# Reshaping a minibinder for a GCN5-related N-acetyltransferase

The starting design is a helical, 90-residue minibinder that lies across a loop and neighboring helices of a GCN5-related N-acetyltransferase from Oceanithermus. All structures and binding effects here are computed, not measured, reflecting how a structure prediction model judges the interface.

Target: MLRIRPATPDDAAVLARFRVQLFREMGRLEGDEAEFAHASENYFAWALSTEREVAWIAEDMGEAVAVLAMTLEPMPPKPGRPRLVEAFMHNVYVLPDRRMRGLAGRLTRTALDYAKAEGIRRVRLFTSDDARWMYERLGFRPHGRYLEFKP

Starting binder: MEELYKKYKKILIEKLKMSDKSADGAVDVMKNDKEQQKEYKDFFKDASPFPLEEQKKKFRAFLKIRQGVDLNKETGDQLFEVLKKIAKNL

Predicted starting complex, target first:
């Protein structure tokens, strides 16, 4: 039976394992894999316990099969918004043998519904040009006023 | 319709390397999950004004975002053709 639930700090190992798999599939798994896995697990344990991350896990018969995470960024307040939080969506991964069942889409909608319910100011993500149209159909809008400085 | 589902399953096993049981689960979703059926029908309807190669690019992005699968052009085009036919008959 398929179920989507919020992650807790006890899920840090699952989130880290799926992050390693994601980076391996992207061809971006460089350096010491075990060190990356350990650092990722420490990050998720800390970030979930301190509310710097929120994440969801899709389970099938108690087995984790897909994940999504968002980094939560508390921001300085603005007039009319005494609590201002923004989010960055990442770490979307579905086990290869559980794909083509809509899980990534369901996790994404769960995260966006959470953002609405919690009053999150905006949810950001990186997109390719090819994916932009699909994210716009989910309600994302381009925001071309951001600049980056890479030290 | 059953021939289309068999073709879909074959692509899932051969190109996406899914086990037989897992591929059956994906086919079952296409047969029985009305929300997934609607998502595919809506995709093909909304993508139809674009040139065919652009539709195929958008479809690969649709699969990446909704299904978690990042496909090369060849596999994406094969899935595009079979799922477009399936969606037309849903």
């Amino acid at each position: 039976m398929l179920r989507i639930r919020p992650a807790t700090p006890d899920d840090a190992a699952v989130l880290a394992r799926f992050r390693v798999q994601l980076f391996r599939e992207m061809g971006r798994l460089e350096g010491d894999e075990a060190e990356f896995a350990h650092a990722s697990e420490n990050y998720f344990a800390w970030a979930l316990s301190t509310e710097r991350e929120v994440a969801w896990i899709a389970e099938d018969m108690g087995e984790a099969v897909a994940v999504l995470a968002m980094t939560l960024e508390p921001m300085p307040p603005k007039p009319g918004r005494p609590r201002l939080v923004e989010a960055f969506m990442h770490n979307v991964y579905v086990l290869p043998d559980r794909r083509m069942r809509g899980l990534a889409g369901r996790l994404t909608r769960t995260a966006l519904d959470y953002a609405k319910a919690e009053g999150i100011r905006r949810v950001r993500l990186f997109t390719s040009d090819d994916a932009r149209w699909m994210y716009e159909r989910l309600g994302f809008r381009p925001h071309g006023r951001y600049l980056e400085f890479k030290p | 319709m059953e021939e289309l589902y068999k073709k879909y399953k074959k692509i899932l096993i051969e190109k996406l390397k899914m086990s037989d049981k897992s591929a059956d689960g994906a086919v079952d979703v296409m047969k029985n999950d009305k929300e997934q059926q609607k998502e595919y029908k809506d995709f093909f309807k909304d993508a139809s004004p674009f040139p065919l190669e652009e539709q195929k690019k958008k479809f690969r992005a649709f699969l990446k975002i909704r299904q978690g699968v990042d496909l090369n052009k060849e596999t994406g085009d094969q899935l595009f053709e079979v799922l477009k036919k399936i969606a037309k008959n849903l």

The binder's Tyr8, Leu12, Leu16, Ala26 and Leu63 surround Met100 in the target loop. Its Phe43, Phe50, Phe62 and Ile65 cover a second hydrophobic patch, formed by the target's Trp133, Met134 and Tyr135. Several target arginines border these patches.

Every swap is made in the template, the best binder so far. Residues numbered above 90 always belong to the target.

## Gln67Met

Gln67, in helix 4, hydrogen bonds to the backbone of Met100, Arg101 and Gly102. Methionine is predicted to be harmless, and the template stays. It rests against Met100 and Gly102 and makes a main-chain bond with Met100, perhaps offsetting the lost polar contacts.

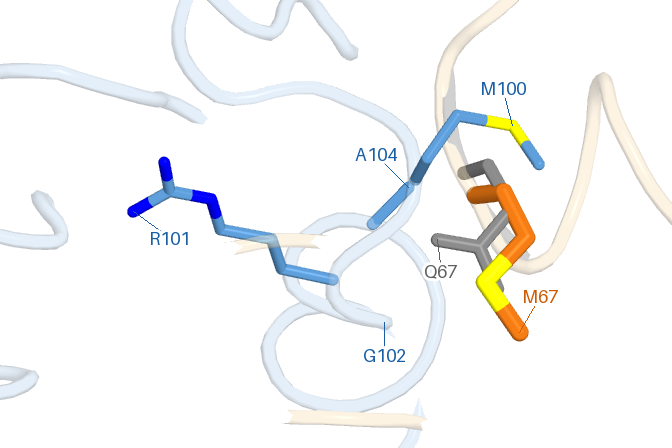
Gln67Met beside Met100, Arg101 and Gly102, with the old side chain gray, the new one orange and target residues blue. Here and below, any dashes link polar atoms that lie close in one sampled model; only those that persist from model to model count as bonds in the text.

## Ser22Thr

Ser22, in helix 2, hydrogen bonds to the backbone of Asp97. The predicted effect of threonine is negative. It still touches Asp97 but loses that bond, possibly because its extra methyl group turns the hydroxyl away.

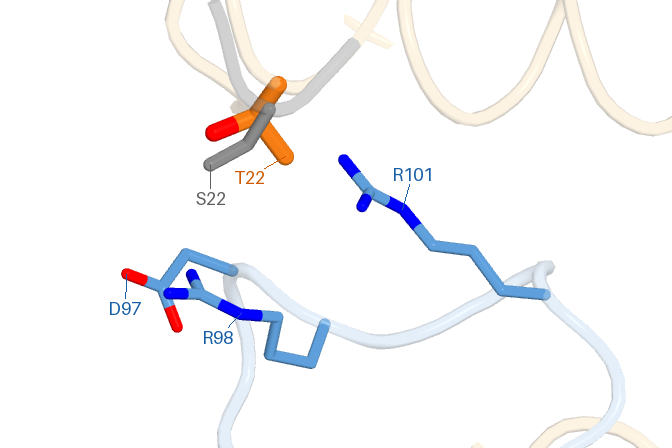
Ser22Thr with the target's Asp97, Arg98 and Arg101.

## Arg66Asp

Arg66, in helix 4, touches Leu138, makes a main-chain bond with Gly105 and sits near Arg109 and Arg137. Aspartate is predicted to stabilize the complex, and this design becomes the template. The Gly105 bond survives while the Leu138 contact goes. The likely benefit is relief from repulsion between positive charges.

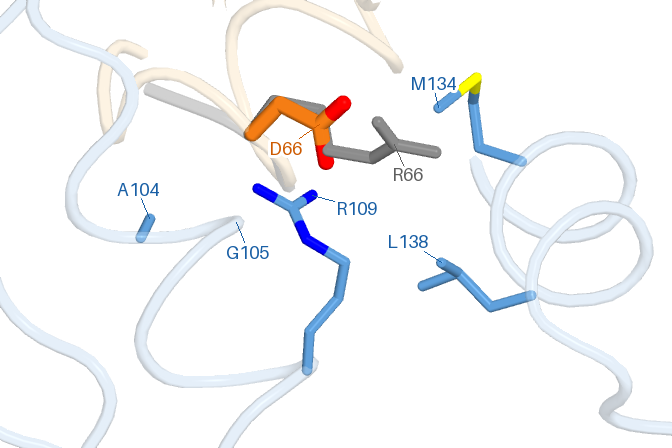
Arg66Asp among the target's Gly105, Arg109 and Leu138.

## Asp66Ser

The new Asp66 holds Gly105 through its backbone. Serine is predicted to make little difference, so aspartate stays. Serine's backbone bonds to both Ala104 and Gly105. The tie suggests that removing arginine matters more than adding a negative charge.

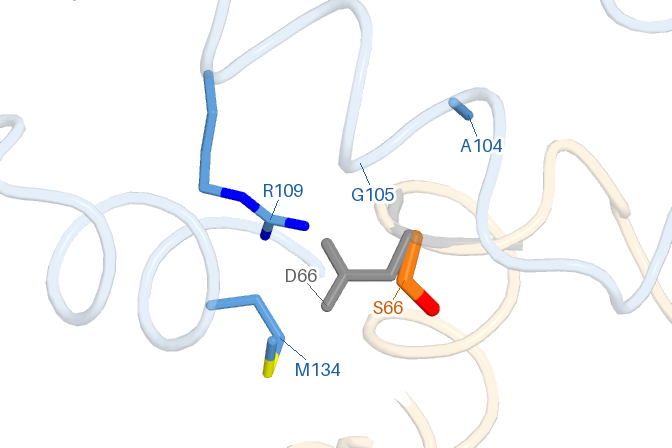
Asp66Ser near the target's Ala104, Gly105 and Arg109.

## Ser22Gln and Gln67Trp

Both original residues grip the target loop, Ser22 at Asp97 and Gln67 from Met100 to Gly102. Together, the swaps are predicted to be very harmful. Gln22 loses serine's hydrogen bonds to Asp97, Trp67 bonds to Val94 through its backbone, and the binder's Asp66 trades Gly105 for other partners. The added bulk may shift the binder's seating, though neither swap can be blamed alone.

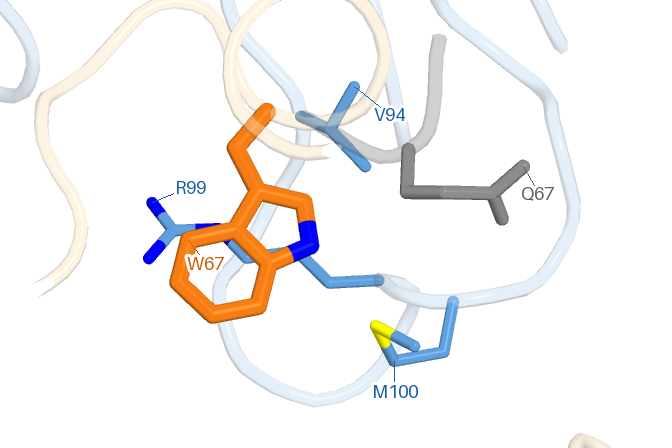
Gln67Trp near Val94, Arg99 and Met100, with the old binder overlaid on the new pose.

## Met18Ile and Val29Ser

Met18, in a binder loop, only grazes Pro96, Asp97 and Arg99, while Val29 in helix 2 leans on Arg101. The pair is predicted to be helpful and joins the template. Neither new side chain makes much contact, but in helix 3, Glu35 now rests on Arg106, Glu39 packs against Arg109, and Gln36 bonds to Met100's backbone. The gain may therefore be indirect, and either swap could be responsible.

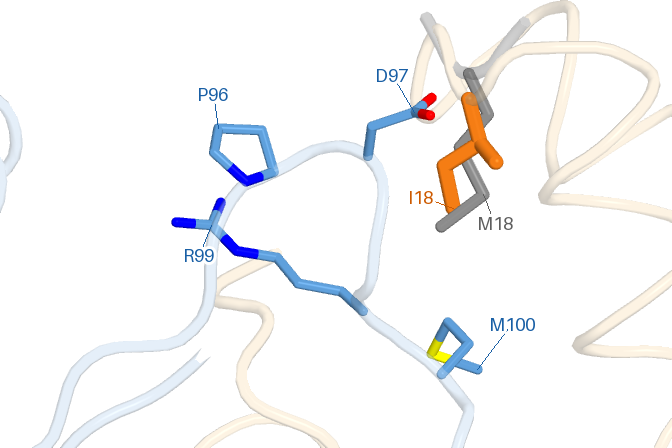
Met18Ile beside the target's Pro96, Asp97, Arg99 and Met100.

## Ala26Ile and Lys58Met

Ala26 in helix 2 touches Met100, and Lys58 in helix 4 lies against Trp133. This design is predicted to destabilize the complex severely. Both positions keep their partners, but the binder's Ser19 and Ser22 lose hydrogen bonds to Asp97. Isoleucine might crowd the loop, or the lysine might matter; the contacts do not settle it.

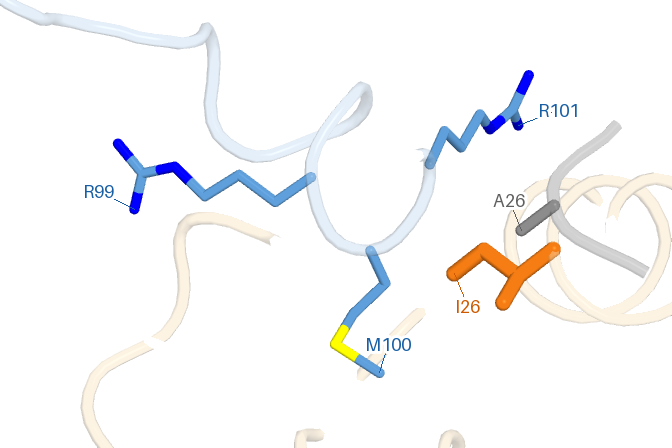
Ala26Ile with the target's Arg99, Met100 and Arg101.

## Ser22His and Gly68Tyr

Ser22 bonds to Asp97, and the backbone of Gly68, just past helix 4, bonds to Arg99. The predicted effect is neutral, leaving the template unchanged. His22 trades the Asp97 bonds for one to Arg98, while Tyr68 reaches Val92, Tyr93, Val94 and Ala104. Gains and losses may cancel.

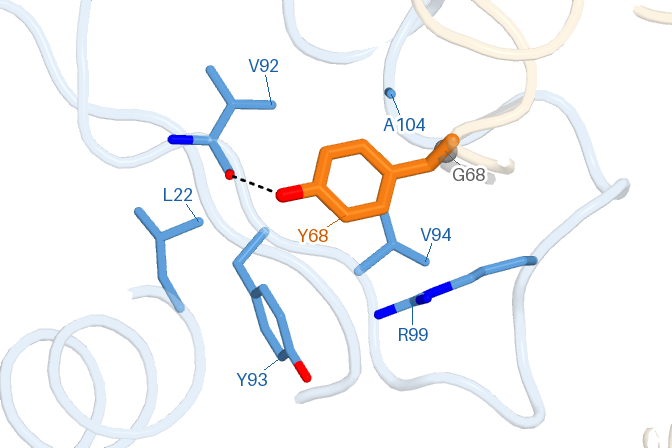
Gly68Tyr with the target's Val92, Tyr93, Val94, Arg99 and Ala104.

## Ile18Phe

Ile18 merely brushes the target loop. Phenylalanine is predicted to be harmless but is not kept. It settles against Arg99 and Met100, while Ser19 and Ser22 lose bonds to Asp97. Those same bonds vanish with Ala26Ile and Lys58Met, so their loss alone probably does not explain that design's steep drop.

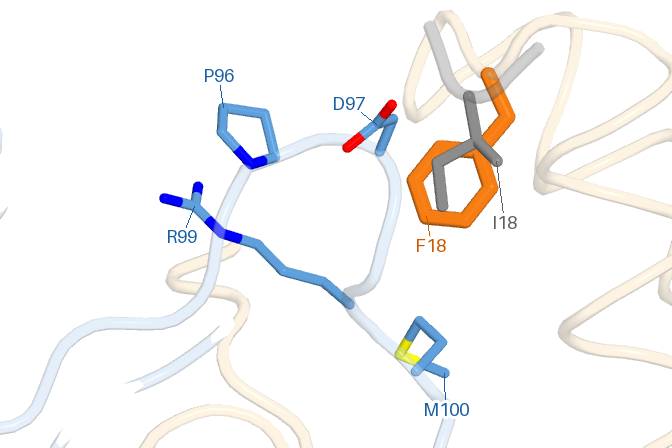
Ile18Phe near the target's Asp97, Arg99 and Met100.

## Asp33Glu and Lys57Tyr

Asp33, in a loop, forms a salt bridge with Arg106, as Lys57 in helix 4 does with Asp130. Predicted stability hardly moves, and the template holds. Glu33 pairs with Arg101 instead, and Tyr57 still touches Asp130, whose salt bridge passes to the binder's Lys64. These charge pairs appear interchangeable.

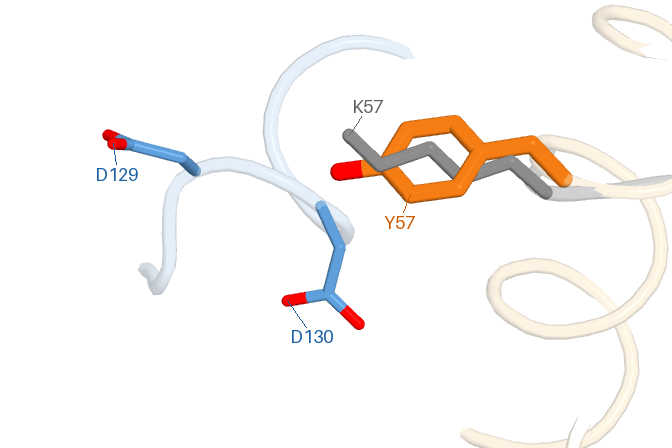
Lys57Tyr beside the target's Asp129 and Asp130.

## Leu83Phe

Leu83, in helix 5, is almost out of reach of Met100. The swap has no clear predicted effect and is left behind. Phenylalanine is just as peripheral, which probably explains the result.

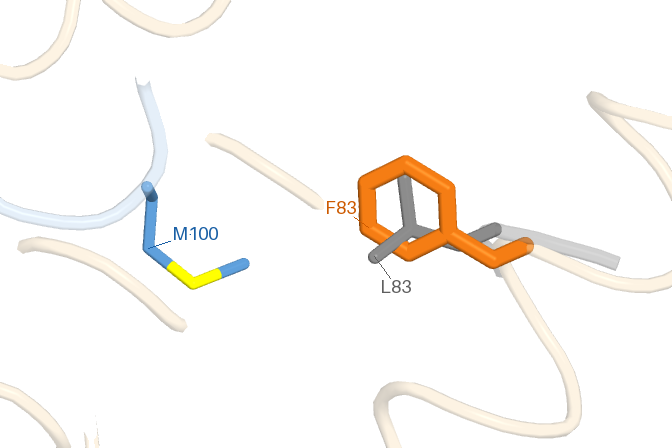
Leu83Phe and the target's Met100.

## Gly25Val and Ala26Val

In helix 2, Gly25 skims Arg101 and Ala26 meets Met100. Two valines are predicted to be harmless, without displacing the template. Both contact Arg101, and Val26 keeps Met100. Position 26 apparently accepts modest growth, at least alongside Val25.

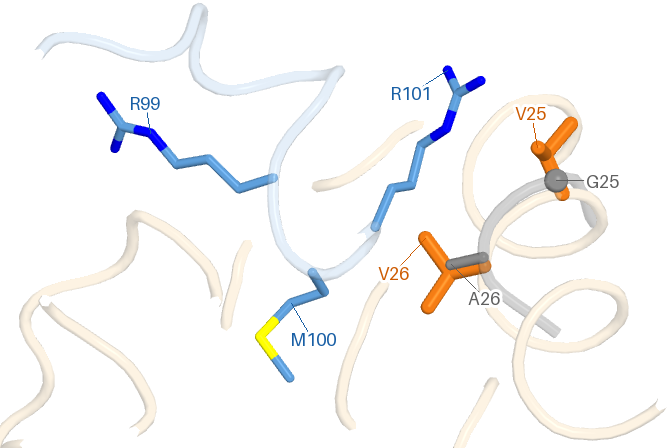
Gly25Val and Ala26Val with the target's Arg99, Met100 and Arg101.

## Asp66Asn and Gln67Arg

In the current template, Asp66 forms a salt bridge with Arg109, and Gln67 bonds to the target loop's backbone. The predicted effect is strongly negative. That bridge disappears, along with position 67's bonds to Arg101 and Gly102 and the bridges from the binder's Asp33 and Glu35 to Arg106. Since earlier uncharged replacements at each position are tolerated singly, a plausible cause is the shift toward positive charge beside the target's arginines.

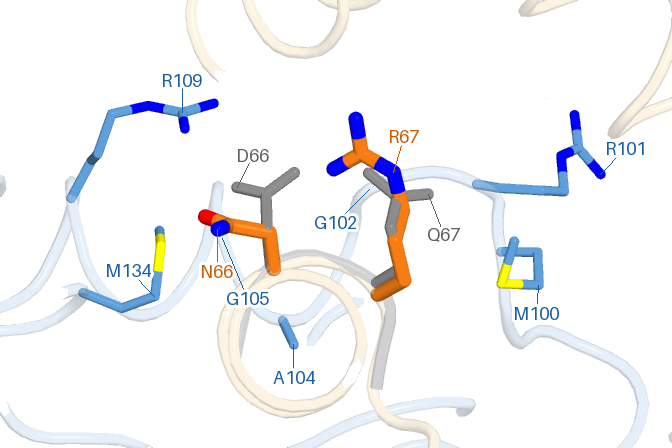
Asp66Asn and Gln67Arg among the target's Met100, Arg101, Gly102, Gly105 and Arg109.

## Leu16Met

Leu16, in helix 1, helps enclose Met100. Methionine is predicted to be neutral, so leucine remains. The contact persists, suggesting that either hydrophobic side chain can do the job.

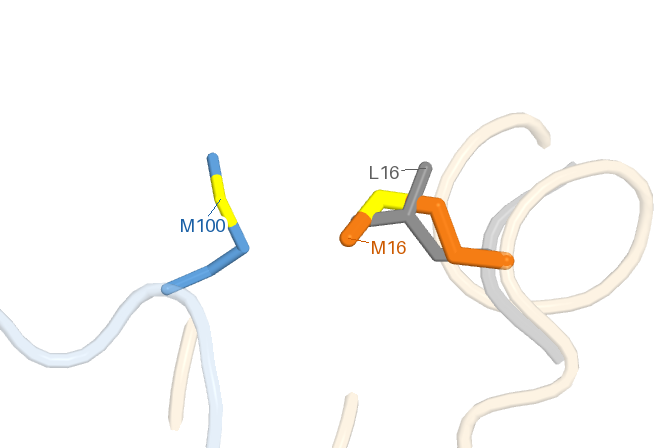
Leu16Met next to the target's Met100.

## Ser29Gln and Glu39Gln

Ser29 lightly touches Met100 and Arg101, while Glu39 forms a salt bridge with Arg109. The swaps are predicted to leave stability about the same and are not adopted. Gln29 bonds to Arg101's backbone and Gln39 hydrogen bonds to Arg109, which may make up for the missing bridge.

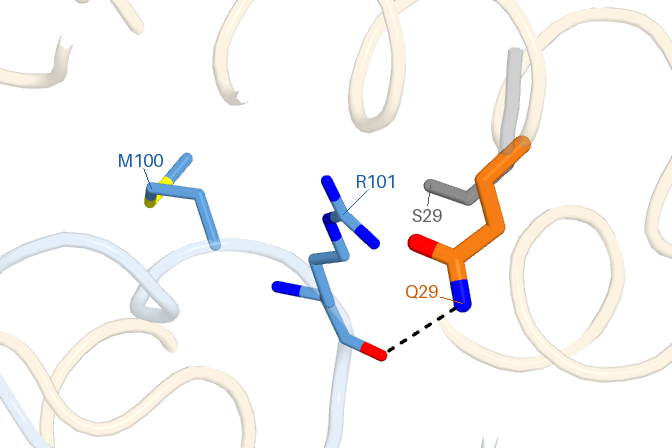
Ser29Gln beside the target's Met100 and Arg101.

## Ala47Ile and Ala61Leu

Ala47 in helix 3 sits at the edge of Trp133, and Ala61 in helix 4 grazes Asp130, Ala131 and Met134. Enlarging both is predicted to be harmful. Ile47 now presses on Trp133, and Leu61 on Asp130 and Ala131. The added contacts do not explain the decline, though crowding is possible.

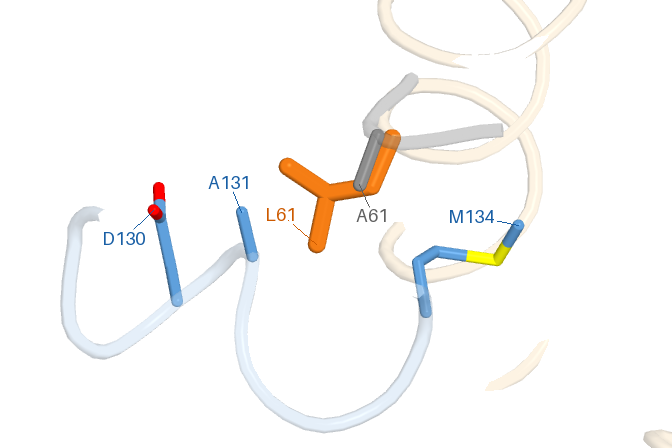
Ala61Leu with the target's Asp130, Ala131 and Met134.

## The final design

The best design carries Met18Ile, Val29Ser and Arg66Asp. It is predicted to form a much more stable complex than the starting binder, with a confidently modelled interface.

Final binder: MEELYKKYKKILIEKLKISDKSADGAVDSMKNDKEQQKEYKDFFKDASPFPLEEQKKKFRAFLKIDQGVDLNKETGDQLFEVLKKIAKNL

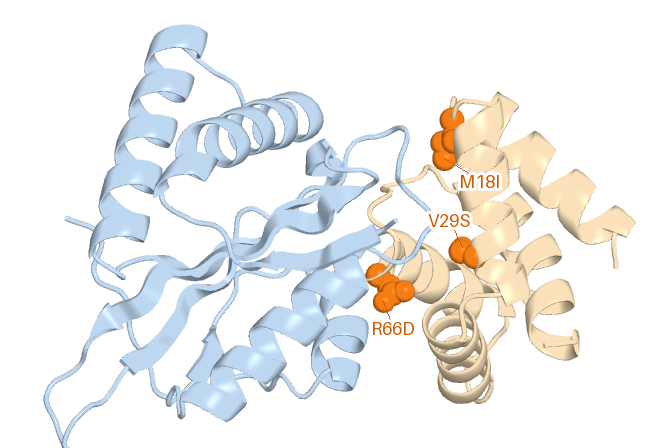
The final complex, with the target pale blue, the binder pale orange and the changed side chains as orange spheres.

## What this target wants

The predictions favor a binder that covers both hydrophobic patches: Tyr8, Leu12, Leu16, Ala26 and Leu63 around Met100, and Phe43, Phe50, Phe62 and Ile65 over Trp133 to Tyr135. Most of these positions are never swapped, so their importance is inferred from the modelled structure.

Near the target's arginines, the predictions favor acidic or neutral side chains, most clearly aspartate or serine at position 66. Asp33, Glu35 and Glu39 supply salt bridges, with some room for substitution. Along the target loop, a small serine suits position 22, glutamine or methionine suits 67, and Ile18 with Ser29 is favored as a pair.

They disfavor arginine at 66, threonine at 22, and Asn66 combined with Arg67. The pairs Gln22 with Trp67, Ile26 with Met58, and Ile47 with Leu61 are also predicted to weaken binding. On this surface, compatible charge and an uncrowded fit appear to count for more than extra contacts.